# Designing a minibinder against prephenate dehydrogenase

The target is prephenate dehydrogenase from Pseudomonadota.

Target sequence: MHDSVIDRLNDTLKELYHQAIDADKKLAALRAKGQAKFSAVLREDSDFITHADHFMPYVAELAEELELLSSSSEAEYQALLTRMVHKIQLLATTLGQFMRLD

Starting binder sequence: PSEEFRRFERLVEKGGELMELLLREEGYFEEARRRGELSPAARRFNAAIKFIADNRRPARLVLDIFRSFSEEEREEIFRDVMRVIERARAQ

This is the structural model for those sequences.
Amino acid sequence: MHDSVIDRLNDTLKELYHQAIDADKKLAALRAKGQAKFSAVLREDSDFITHADHFMPYVAELAEELELLSSSSEAEYQALLTRMVHKIQLLATTLGQFMRLD
Amino acid sequence: PSEEFRRFERLVEKGGELMELLLREEGYFEEARRRGELSPAARRFNAAIKFIADNRRPARLVLDIFRSFSEEEREEIFRDVMRVIERARAQ
């Protein structure tokens, strides 16, 4: 039973949703001023399948993975968890760095 | 965009209605996912909406989530969601 790990991931994703909403609003403002012209907010060689110019689609990918983790077999669980943690760390770091830009 | 797509956009703006619909028809969405009938965007949109519902987040976030996808992805979401809903109604 992995309920406590799932609960912690759920809490983390709640925070990422808030950060992504704020970050996507900042992106929209920068783009209206012609100051953000990149096609993707994370590098193409990340573990994310998503390749998007907003942060929220990456959080949506993690939401899908949380569902998969919750229903995973014991054999699948550890590998999926490890990938999710790395992806969360990357996204959280990128969001933090982005939100500190003036 | 088609008139049906614009109607779907208005449903998205009324986020609570779409959220309730996705939750009510969850079994049909899971079956479509298993059959490979949902685009990646549609799978992730559905999962994100279920997540905000499960965590009692504001239904207005449905619009924010939808608008964050590309124009092509929004069309895919519309197509796949409506196909599942129409299948559910035919039962």

All structures and outcomes here are computed predictions, and none has been confirmed by experiment.

## Trial 1

With glutamate in place of Phe51, the binder is predicted to be far inferior to the starting baseline. From binder helix 3, the phenyl ring rests against the target's Leu13, Lys14 and Tyr17. The mutant cannot be placed reliably, probably because this largely nonpolar patch is a costly place to bury a carboxylate. Phe51 stays.

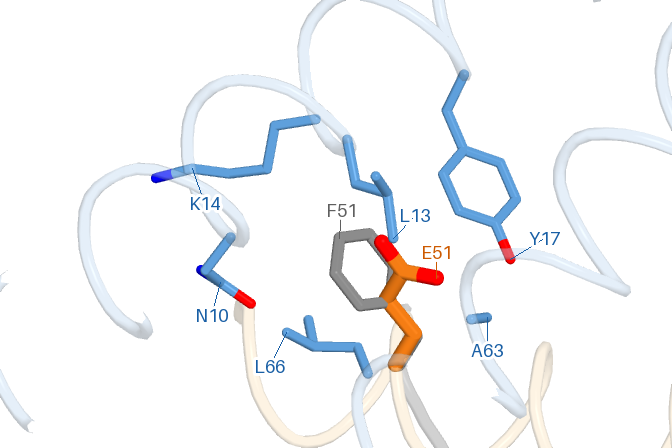
Glutamate (orange) in place of Phe51 (gray), overlaid on the earlier pose, with target residues including Leu13, Lys14 and Tyr17 in blue. Here and below, any dashes link polar atoms that lie close in one sampled model; a bond that most other predictions lack is treated as absent in the text.

## Trial 2

Set against the baseline, phenylalanine in place of Ile52 gives much stronger predicted binding. On helix 3, isoleucine reaches only the target's Tyr17, whereas the ring also reaches Val59. The binder's Phe51 picks up target Ala63, while its Asn55 leaves target Lys14. Fuller hydrophobic packing seems to outweigh bringing the binder's Glu26 and Glu30 near the target's Glu67. This becomes the baseline.

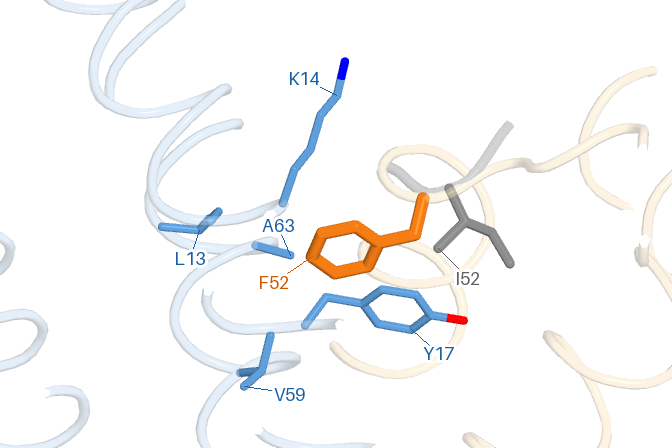
Phenylalanine in place of Ile52, with the target's Tyr17, Val59 and Ala63.

## Trial 3

I expect tyrosine in place of Phe52, aspartate in place of Arg60 and lysine in place of Leu61 to weaken binding greatly. In the baseline, Phe52 and helix 4's Leu61 both lean on target Tyr17, while Arg60 has no lasting partner. No convincing complex emerges. A hydroxyl and a charge may be unwelcome in that packing, but their effects cannot be separated, and all three mutations are dropped.

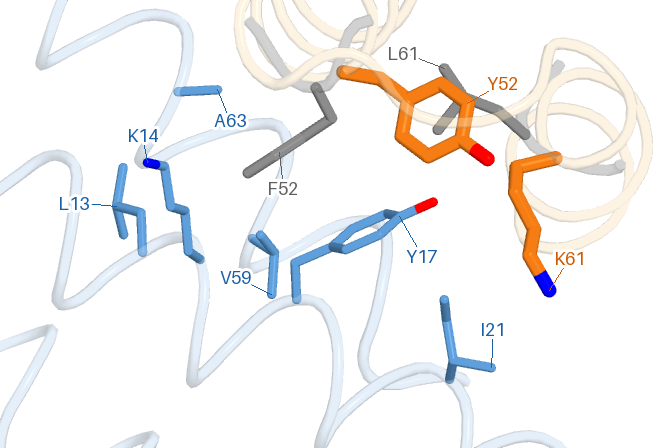
Tyrosine in place of Phe52 and lysine in place of Leu61, with the target's Tyr17, Ile21 and Val59.

## Trial 4

Arginine in place of Asp54 is a large predicted loss for binding. The helix 3 aspartate has no regular target contact, and arginine adds a salt bridge to target Glu67. The binder's Asn55 also engages target Asn10 and Lys14, but its Phe51 loses target Asn10 and Ala63. The new contacts may be poor compensation for a less well seated ring. Asp54 stays.

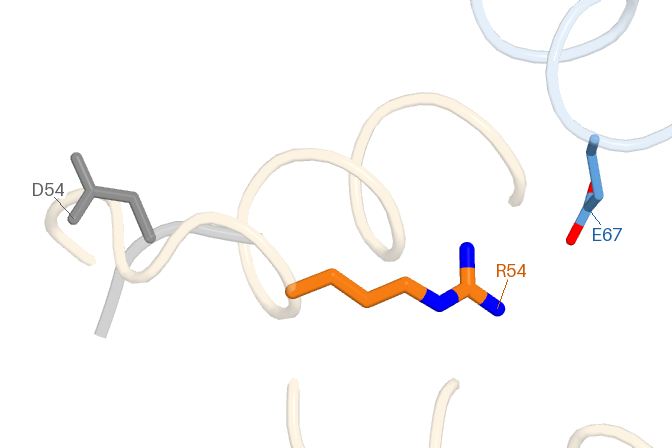
Arginine in place of Asp54 beside target Glu67, with the old binder overlaid on the new pose.

## Trial 5

With proline in place of Glu3, glutamate in place of Arg10 and arginine in place of Glu30, the modelled interface becomes weaker. The first two sit on helix 1 and engage the target in neither design. The third, on helix 2, removes a negative charge near target Glu67. The binder's Arg33 now pairs with target Glu64 and Glu67, but its Phe69 comes off target Pro57. That lost packing may matter, though no single mutation can be blamed. The baseline stands.

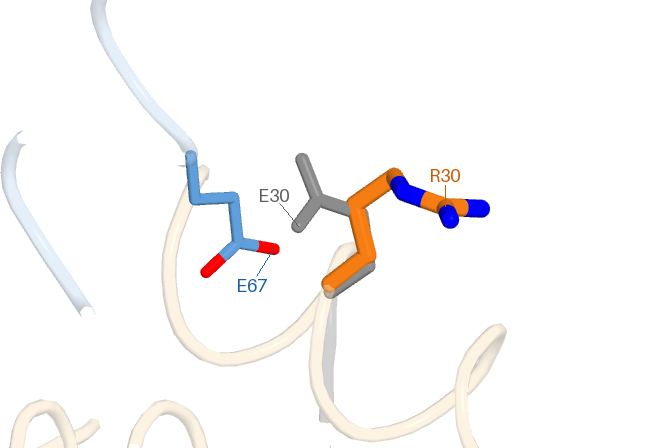
Arginine in place of Glu30, with the target's Glu67.

## Trial 6

With serine in place of Arg67, the design is predicted to be an inferior binder. Either side chain on helix 4 merely grazes the target's His54, so the contacts do not explain the decline. Arg67 is retained.

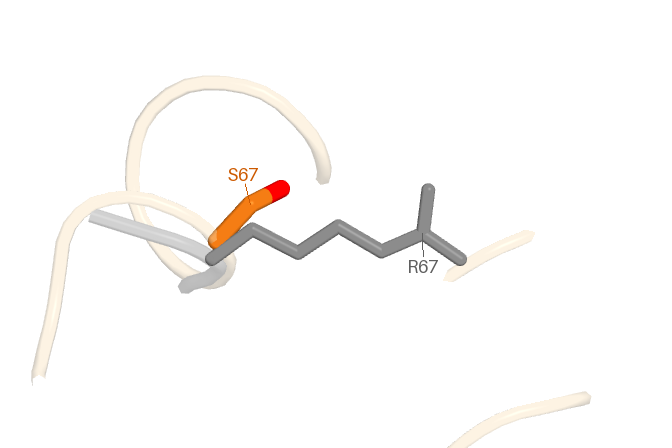
Serine in place of Arg67, with no target residue close enough to draw.

## Trial 7

Compared with the baseline, methionine in place of Arg44, isoleucine in place of Ala47 and arginine in place of Asp64 give far weaker computed binding. On helix 3, Arg44 forms a salt bridge with target Glu64, and Ala47 sits against the same residue. Helix 4's Asp64 touches target Ile21. The mutant finds no dependable pose. Crowding at position 47 is plausible but not isolated, and none of the mutations is kept.

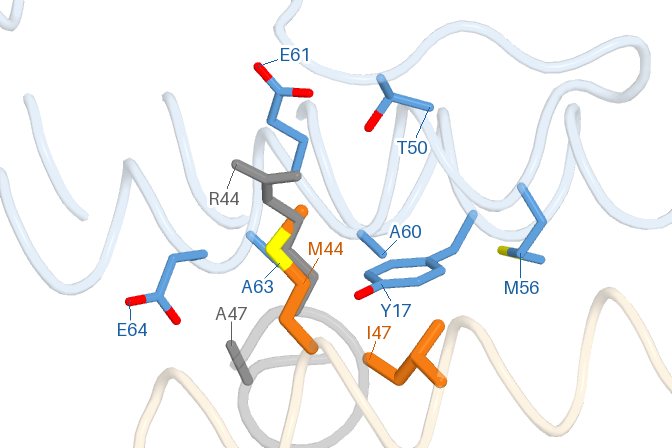
Methionine in place of Arg44 and isoleucine in place of Ala47, with the target's Ala60, Glu61, Ala63 and Glu64.

## Trial 8

My expectation is that phenylalanine in place of Arg33 weakens binding sharply. The helix 2 arginine only brushes target Leu68, and the ring settles against it. However, the binder's Phe69 again loses target Pro57, suggesting that a local gain comes at the expense of packing elsewhere. Arg33 stays.

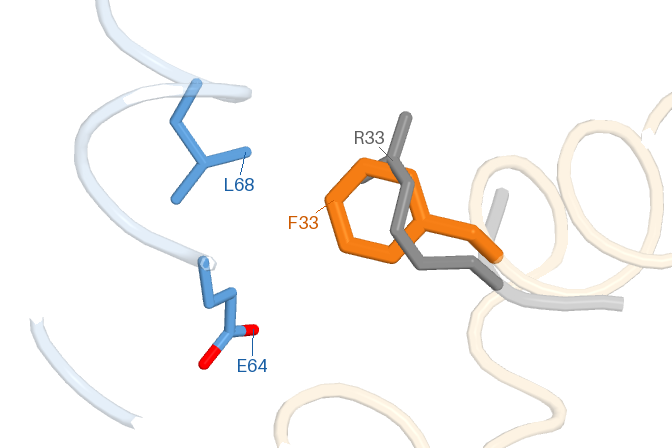
Phenylalanine in place of Arg33, with the target's Glu64 and Leu68.

## Trial 9

Serine in place of Leu61 is a major loss for predicted binding. Leucine reaches target Tyr17 from helix 4, and serine is probably too short and polar to substitute. The binder's rings also change partners: Phe51 loses target Leu13 and meets Glu67, while Phe52 gains target Ala63. The baseline is unchanged.

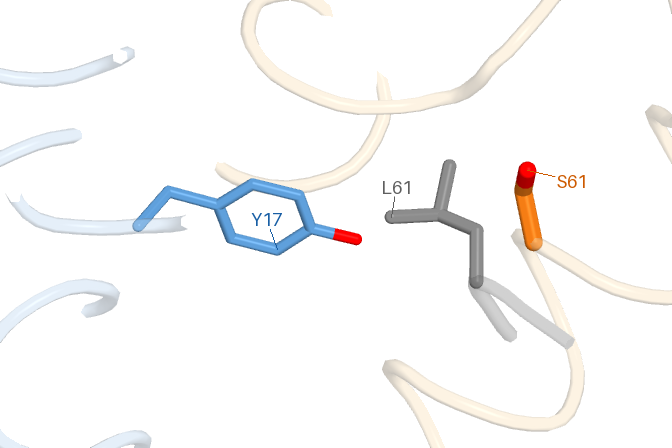
Serine in place of Leu61, with the target's Tyr17.

## Trial 10

With proline in place of Ala47, alanine in place of Arg60 and leucine in place of Ile65, the interface is expected to become much weaker. In the baseline, Ala47 meets target Glu64, Ile65 meets target Met56, and Arg60 has no stable contact. The mutant's placement is uncertain. I suspect that proline disrupts the backbone hydrogen bonding of helix 3, although this trial cannot establish it. All three are discarded.

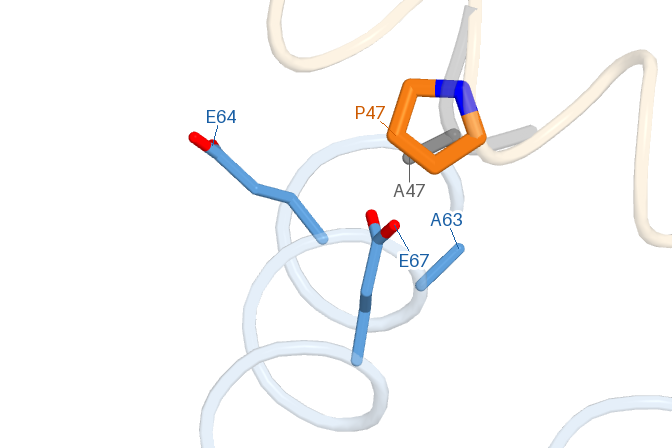
Proline in place of Ala47, overlaid on the earlier pose, with the target's Ala63, Glu64 and Glu67.

## Trial 11

With alanine in place of Arg44, methionine in place of Arg57 and phenylalanine in place of Leu61, the binder is predicted to be superior. Ala44 keeps target Ala60 but gives up Glu61 and the Glu64 salt bridge. Loop position 57, previously unengaged, now lies against target Lys14 and Tyr17, and position 61 moves from target Tyr17 to His18 and Ile21.

The pose shifts, bringing the binder's Ala48 and Phe51 onto target Tyr17 and its Glu26 and Glu30 away from target Glu67. Its Asn55 gains a hydrogen bond to target Asn10. Broader nonpolar packing probably pays for the lost salt bridge, but the credit belongs to the set, which enters the baseline together.

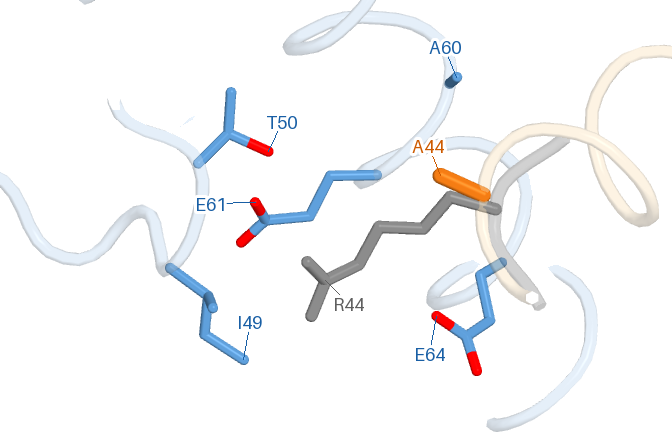
Alanine in place of Arg44, with the target's Ala60, Glu61 and Glu64.

## Trial 12

Against this baseline, leucine in place of Ile65 gives stronger modelled binding. The helix 4 side chain keeps target Met56 and adds Ala60, while the binder's Phe51 gains target Leu66. Branching one carbon farther out apparently fits this surface better. The mutation is carried forward, and it hints that leucine was not the problem in trial 10, though the background differs.

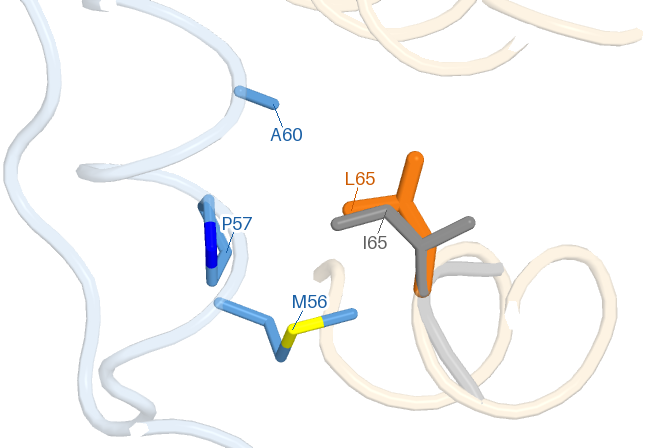
Leucine in place of Ile65, with the target's Met56, Pro57 and Ala60.

## Trial 13

I expect aspartate in place of Asn55, leucine in place of Met57 and tyrosine in place of Ser68 to weaken binding severely. In the baseline, Asn55 hydrogen-bonds to target Asn10, and Met57 covers target Lys14 and Tyr17. Helix 4's Ser68 nestles against target His54, Met56 and Pro57, with a backbone hydrogen bond to His54. No credible pose remains. Tyrosine may be too bulky there, but either other mutation could contribute. The baseline holds.

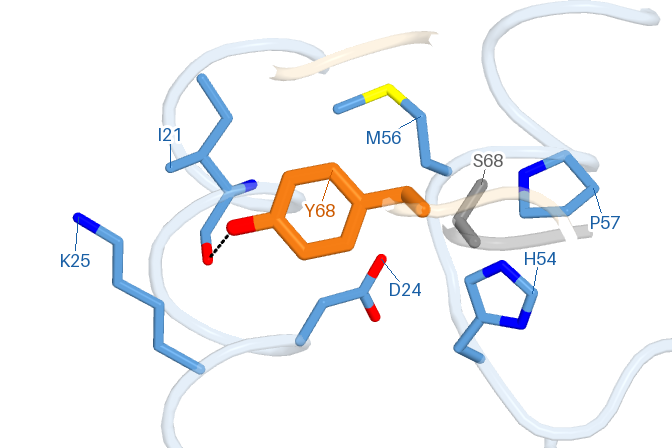
Tyrosine in place of Ser68, with the target's His54, Met56 and Pro57.

## Trial 14

Alanine in place of Glu76 is predicted to be roughly neutral for binding. Neither residue engages the target from helix 5, and the binder's Ser68 loses contact with target Met56 at little apparent cost. The baseline keeps Glu76.

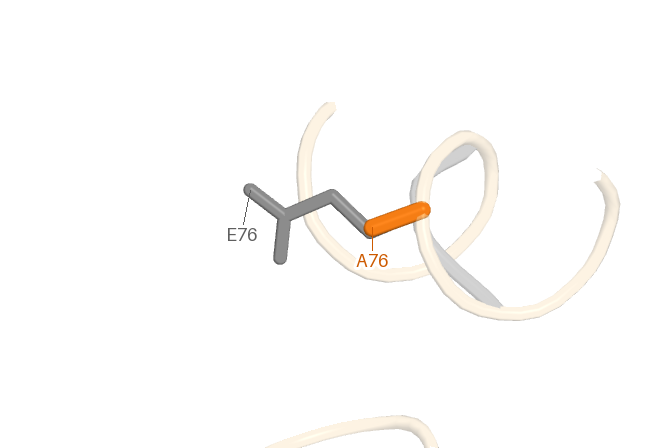
Alanine in place of Glu76, with no target residue near enough to show.

## Trial 15

With methionine in place of Phe51, phenylalanine in place of Met57 and methionine in place of Asp64, the computed interface becomes far weaker. Phe51 spans the target's Asn10, Leu13, Lys14, Tyr17 and Leu66. Met57 shares target Lys14 and Tyr17, while Asp64 only skims target Ile21 and Met56. The mutant has no trustworthy placement. Losing the ring at 51 is a likely contributor, in keeping with trial 1, but is not tested alone. Nothing is carried forward.

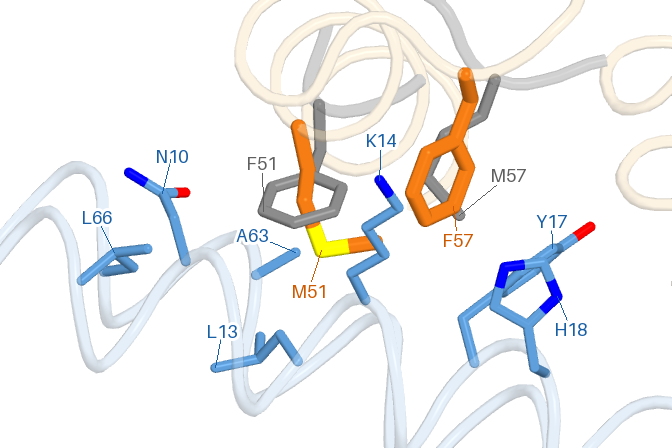
Methionine in place of Phe51 and phenylalanine in place of Met57, with the target's Leu13, Lys14, Tyr17 and His18.

## Trial 16

With lysine in place of Arg43, glutamine in place of Lys50 and leucine in place of Phe61, the binder is predicted to be far inferior. Helix 3 loses its salt bridges from Arg43 to target Glu64 and from Lys50 to target Glu67. Leu61 holds target Ile21 but not His18, and the binder's Met57 and Leu65 lose target Lys14 and Ala60, respectively. Its Arg33 takes over both glutamates, apparently without making up for the combined losses. The baseline stays.

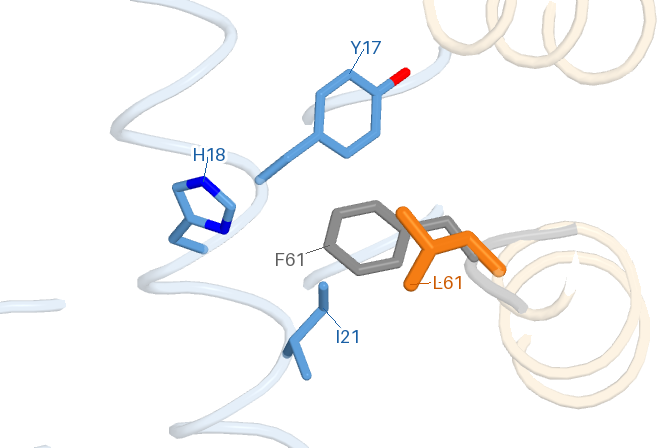
Leucine in place of Phe61, with the target's Tyr17, His18 and Ile21.

## What the predictions favor

The best design comes from trial 12 and is predicted to bind far better than the start. It carries Ala44, Phe52, Met57, Phe61 and Leu65.

Final binder sequence: PSEEFRRFERLVEKGGELMELLLREEGYFEEARRRGELSPAARAFNAAIKFFADNRMPARFVLDLFRSFSEEEREEIFRDVMRVIERARAQ

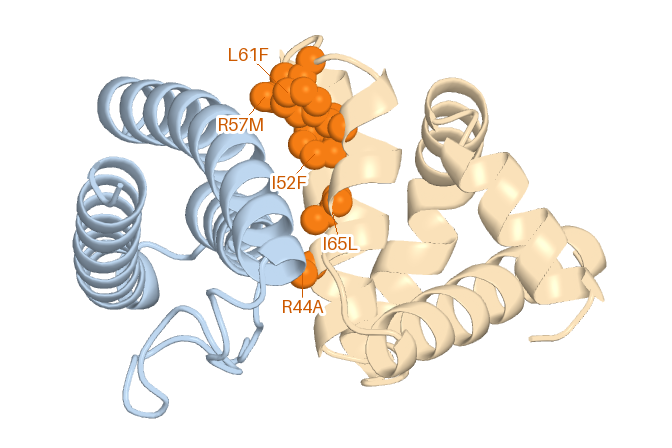
The final complex, with the target pale blue, the binder pale orange and side chains that differ from the start as orange spheres.

The predictions favor a hydrophobic face built from binder helices 3 and 4 and the loop between them. Phenylalanines at 51 and 52 gather around target Tyr17. Methionine at 57 and phenylalanine at 61, favored together with alanine at 44, extend that face over target Lys14, His18 and Ile21. Leucine at 65 and phenylalanine at 69 cover target Met56, Ala60 and Pro57.

The best model also keeps small side chains at binder positions 47, 48 and 68, asparagine at 55 for target Asn10, and Arg43 and Lys50 opposite target Glu64 and Glu67, although none of these is tested alone.

The predictions disfavor glutamate at 51 and serine at 61, which argues for keeping both positions large and nonpolar. Less certainly, they disfavor bulk or proline at 47 and a large ring at 68. They also argue against adding salt bridges or peripheral contacts at the expense of existing hydrophobic packing.